# Substitutions in a minibinder against DnaK suppressor protein

The target was DnaK suppressor protein.

Target sequence: MTSGFEAEEVAAVLHERRREALERLAGTGAEREAVVQAARESVTDDEHDPEGSTIAYERRMLDALTHDMRERVQDVDAALDRLARGTYGTCTRCHRAIPAERLRALPTARTCVACAGR

Starting binder sequence: SRREAAERRFGRMEEVVRRHPELAGLANRAASRYIDGYILAKERGKISAEESRYLIDLAVRFKEAIR

All structures were computed, and the effects on binding were estimated from them without any experimental test.

## Alanine 41 to leucine

Changing binder alanine 41 to leucine was predicted to boost binding. Neither residue at this helix 2 position made a steady target contact, so the interface did not explain the gain; leucine may have improved packing within the binder. This variant became the baseline.

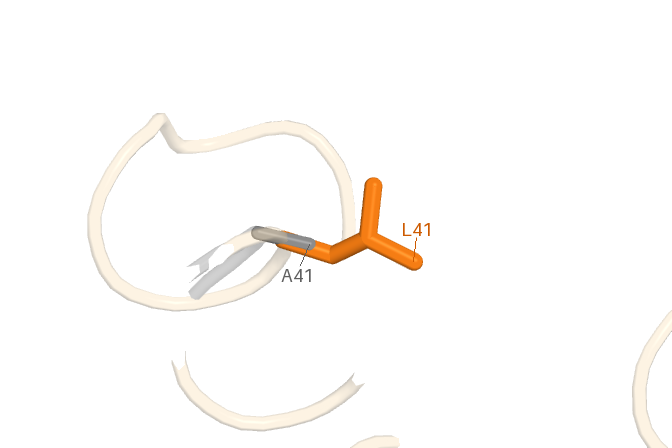
Alanine 41 to leucine, with the old side chain gray and the new one orange; target residues, blue in other close-ups, are too distant to appear. The close-ups each come from a single predicted structure, whose polar contacts are dashed; only those that persist from model to model count as bonds in the text.

## Leucine 40 to isoleucine, lysine 42 to glutamine and isoleucine 56 to leucine

With these substitutions, the modelled interaction became much weaker. In the baseline, binder Leu40 rested against target Val113, binder Lys42 formed a salt bridge with target Glu101, and binder Ile56 grazed target Glu101 and Ala105. The variant could not be placed reliably on the target and was dropped. Neutral glutamine cannot form a salt bridge, although the other changes may also have contributed.

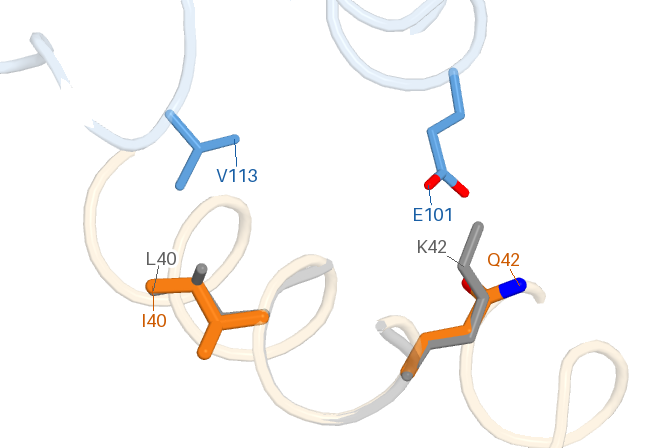
Leucine 40 to isoleucine and lysine 42 to glutamine, overlaid on the baseline pose with target Glu101 and Val113.

## Lysine 42 to glutamate

This single substitution was predicted to diminish binding sharply. It replaced the binder's positive partner for target Glu101 with a negative one, and no dependable binding arrangement emerged. Turning attraction into repulsion was the likely cause, and Lys42 was retained.

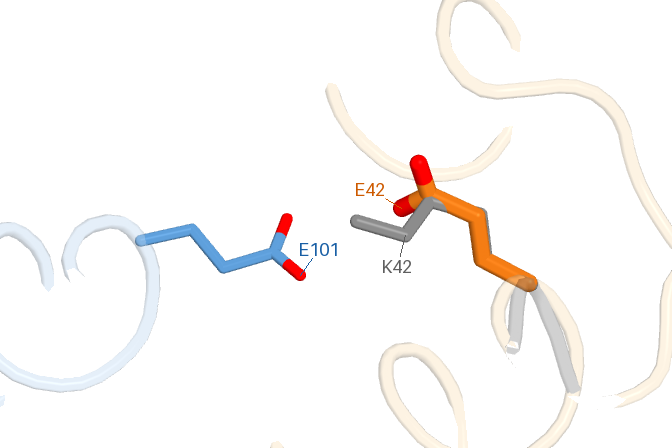
Lysine 42 to glutamate, superimposed on the baseline pose beside target Glu101.

## Proline 21 to arginine and isoleucine 39 to valine

The pair greatly weakened the modelled interaction and was discarded. Binder Pro21 had lain against target Met61, and binder Ile39 against target Glu101, Arg102 and Val113; the variant's placement was uncertain. Arginine put a charge at a nonpolar contact and valine shortened a packing side chain, so either could have been responsible.

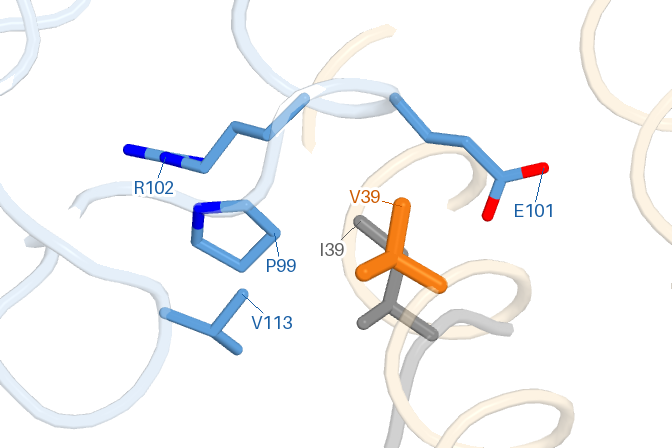
Isoleucine 39 to valine, with target Pro99, Glu101, Arg102 and Val113.

## Glutamate 51 to aspartate

Predicted binding was essentially unchanged by this substitution in binder helix 3. The side chain became shorter but kept its charge, and neither version consistently touched the target. The baseline kept Glu51.

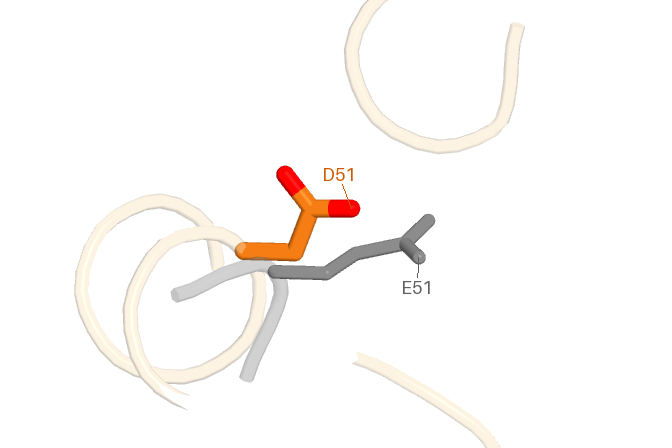
Glutamate 51 to aspartate, with no target residue near enough to draw.

## Isoleucine 39 to tyrosine

A large loss of predicted binding followed this substitution in helix 2. Binder Ile39 had fitted against target Glu101, Arg102 and Val113, whereas the tyrosine variant found no convincing position on the target. The bulky aromatic ring probably did not fit the space that suited isoleucine, which was retained.

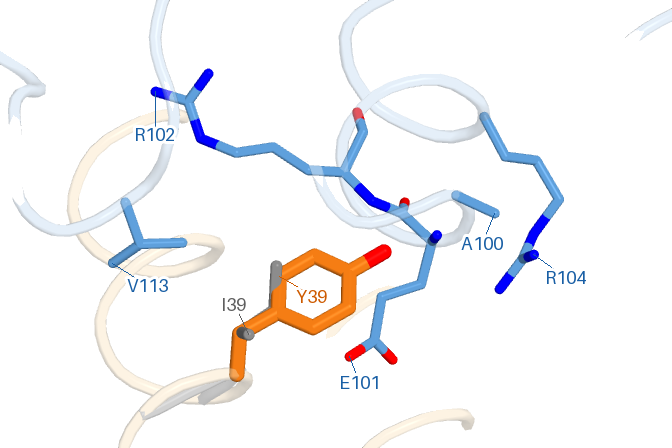
Isoleucine 39 to tyrosine, overlaid on the baseline pose with target Ala100, Glu101, Arg102, Arg104 and Val113.

## Asparagine 28 to aspartate, leucine 41 to alanine and glutamate 43 to aspartate

Together, these helix 2 substitutions were predicted to diminish binding, and they were not adopted. Binder Asp28 brushed target Arg72, where asparagine had made no steady contact. Binder Glu43 had lightly touched target Pro99, while its replacement lay near the similarly charged target Glu101. That repulsion may have mattered, as may undoing the earlier favorable change at binder position 41.

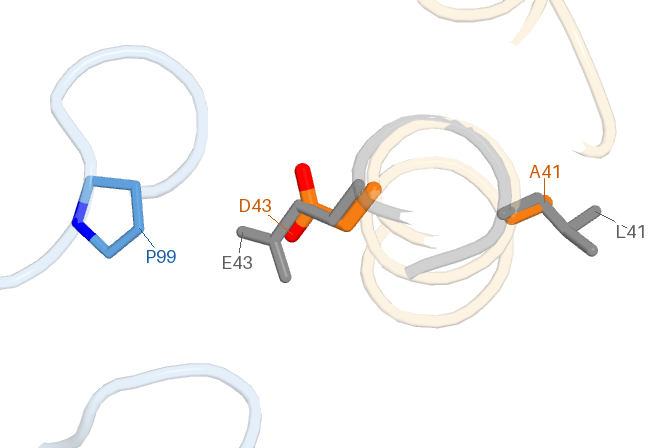
Glutamate 43 to aspartate and leucine 41 to alanine, with target Pro99.

## Serine 32 to arginine

The modelled interaction got weaker with arginine at this helix 2 position. Both the old and new side chains packed against target Leu106, so the contact itself survived. A long, charged residue was perhaps a poorer neighbor for leucine than a compact one, and the baseline stood.

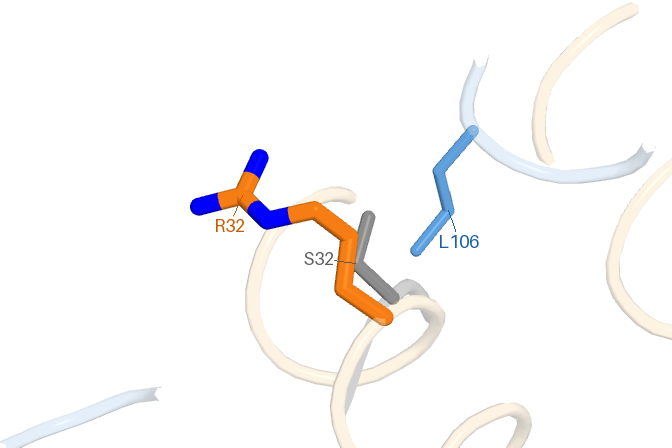
Serine 32 to arginine, beside target Leu106.

## Asparagine 28 to aspartate and serine 32 to threonine

This pair was predicted to boost binding. Binder Thr32 preserved the packing against target Leu106, and binder position 28 had no steady target contact before or after. Elsewhere, binder Asp57 in helix 3 gained a salt bridge with target Arg104. Threonine's extra methyl group may have suited the nonpolar leucine, but neither substitution was tested alone. Both entered the baseline.

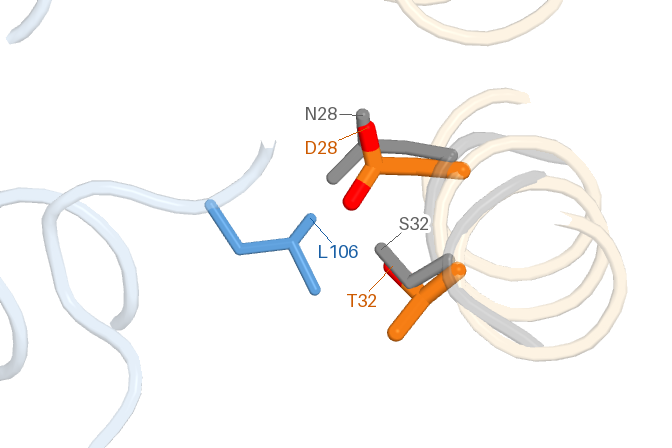
Serine 32 to threonine and asparagine 28 to aspartate, with target Leu106.

## Arginine 9 to phenylalanine, glycine 11 to alanine and leucine 23 to aspartate

The modelled interaction became far weaker in this variant, which was set aside. None of these positions in binder helices 1 and 2 engaged the target before or after, yet the backbone hydrogen bond from binder Gly25 to target Asp68 disappeared. The effect was presumably indirect: exchanging the binder's nonpolar Leu23 for a charged residue, for example, could have disturbed the nearby backbone.

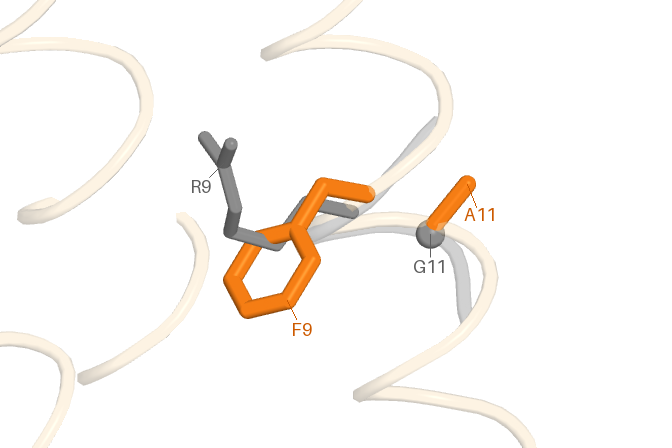
Arginine 9 to phenylalanine and glycine 11 to alanine, with no target residue in range.

## Serine 48 to threonine

This loop substitution left predicted binding about the same. Neither side chain made a lasting target contact. Binder Arg67 gained packing against target Arg17, but without evident benefit, and the baseline kept Ser48.

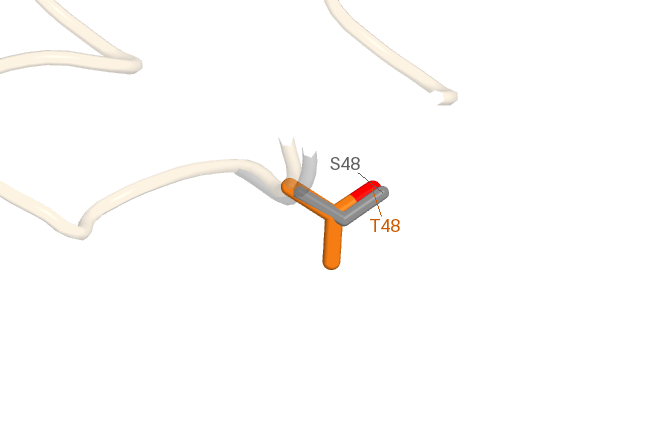
Serine 48 to threonine, with no target residue close enough to show.

## Lysine 42 to glutamate in the updated baseline

Repeated in the binder carrying Asp28 and Thr32, this charge reversal was again predicted to diminish binding severely. Binder Lys42 had still been paired with target Glu101, and the variant had no reliable bound position. The same result in two backgrounds supported a preference for positive charge here, and lysine stayed.

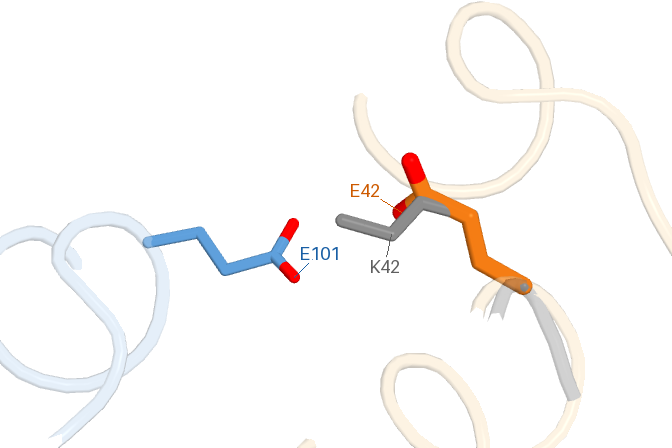
Lysine 42 to glutamate, laid over the updated baseline pose with target Glu101.

## Arginine 53 to asparagine and valine 60 to leucine

These helix 3 substitutions made the modelled interaction much weaker and were not kept. Binder Arg53 had packed against target Arg104 despite their like charges, and binder Val60 against target Ala105. The variant's pose was too uncertain to assign contacts. Any relief from repulsion may have been outweighed by lost arginine packing or by crowding from the larger leucine.

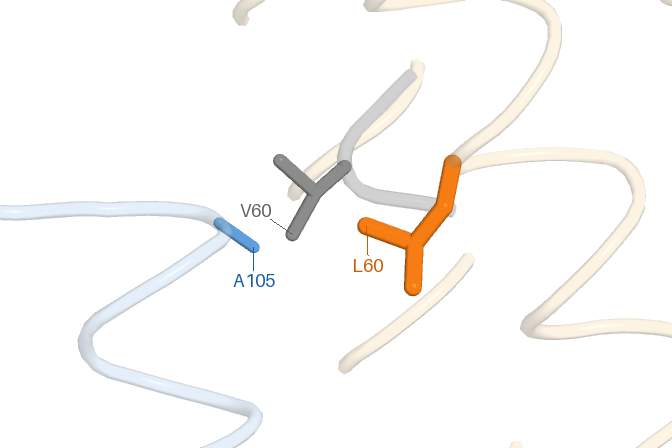
Valine 60 to leucine, beside target Ala105.

## Glutamate 4 to arginine, serine 52 to lysine and glutamate 64 to arginine

Predicted binding fell steeply with this combination, leaving the baseline in place. Binder Ser52 had only skimmed target Glu101, while binder Glu4 and Glu64 had no steady target partners. No trustworthy complex emerged for the variant. All three changes made the binder more positive, which may have been unfavorable against this arginine-rich site.

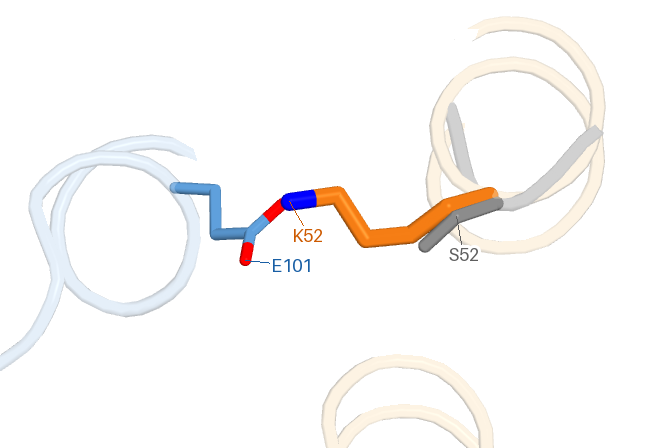
Serine 52 to lysine, superimposed on the baseline pose with target Glu101.

## Leucine 40 to arginine

On its own, this helix 2 substitution was predicted to diminish binding greatly. Arginine still lay against target Val113, as leucine had, and an unfavorable approach between binder Glu43 and target Glu101 was even lost. The contacts alone therefore did not explain the result, but placing a charged group beside nonpolar valine plausibly carried a cost. The binder kept Leu40.

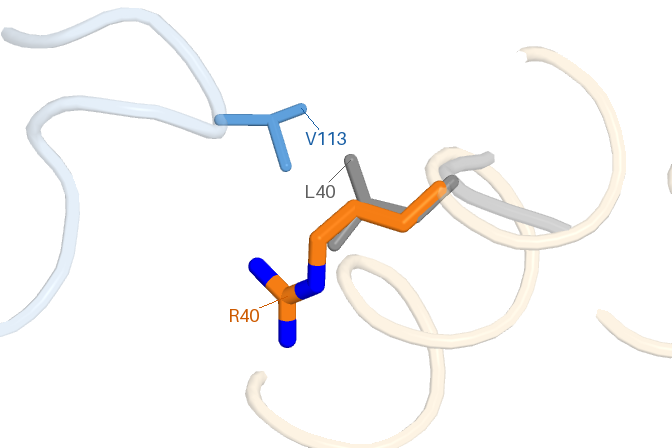
Leucine 40 to arginine, next to target Val113.

## Valine 16 to threonine, leucine 26 to arginine and glycine 37 to glutamate

The modelled interaction got stronger with these substitutions, and all were carried forward. Binder position 16 in helix 1 and positions 26 and 37 in helix 2 made no steady target contact in either design, leaving the gain unexplained by the interface. Replacing flexible glycine may have steadied helix 2, although no substitution could be credited individually.

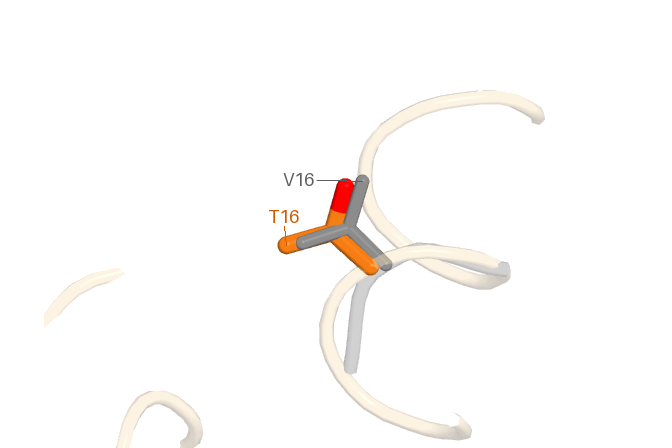
Valine 16 to threonine, with no target residue near enough to appear.

## Final design and what the predictions favored

The best design combined alanine 41 to leucine, asparagine 28 to aspartate, serine 32 to threonine, valine 16 to threonine, leucine 26 to arginine and glycine 37 to glutamate. Its interface was modelled with confidence, and its predicted binding was far stronger than that of the starting binder.

Final binder sequence: SRREAAERRFGRMEETVRRHPELAGRADRAATRYIDEYILLKERGKISAEESRYLIDLAVRFKEAIR

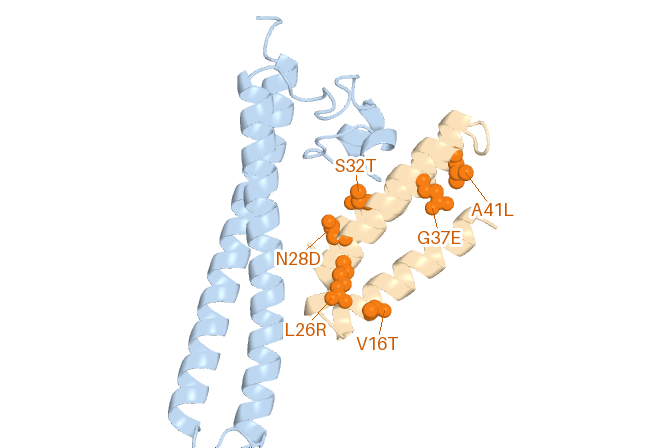
The final complex, with the target pale blue, the binder pale orange and side chains that differ from the start as orange spheres.

Binder helices 2 and 3 carried the interface. Binder Thr32, Ile35, Val60 and Lys63 covered the target's Ala105 and Leu106 patch, while binder Ile39 and Leu40 met target Val113. Salt bridges joined binder Asp36, Lys42 and Asp57 to target Arg102, Glu101 and Arg104, respectively. Binder Pro21 and Glu22 rested on target Met61, and binder Gly25 and Arg67 made backbone hydrogen bonds with target Asp68 and Arg24. Several of these positions were never varied, so their preferences remained untested.

In the binder, the predictions favored a compact residue such as threonine at position 32, isoleucine at 39, nonpolar leucine at 40 and positive lysine at 42. They disfavored arginine at 32 or 40, a bulky tyrosine at 39 and negative charge at 42. Combined substitutions suggested, less directly, keeping binder Pro21, Leu23, Arg53 and Val60 and avoiding a large rise in positive charge. The predictions also favored some changes away from the contacts, most clearly leucine at 41, possibly because they supported the helices that faced the target.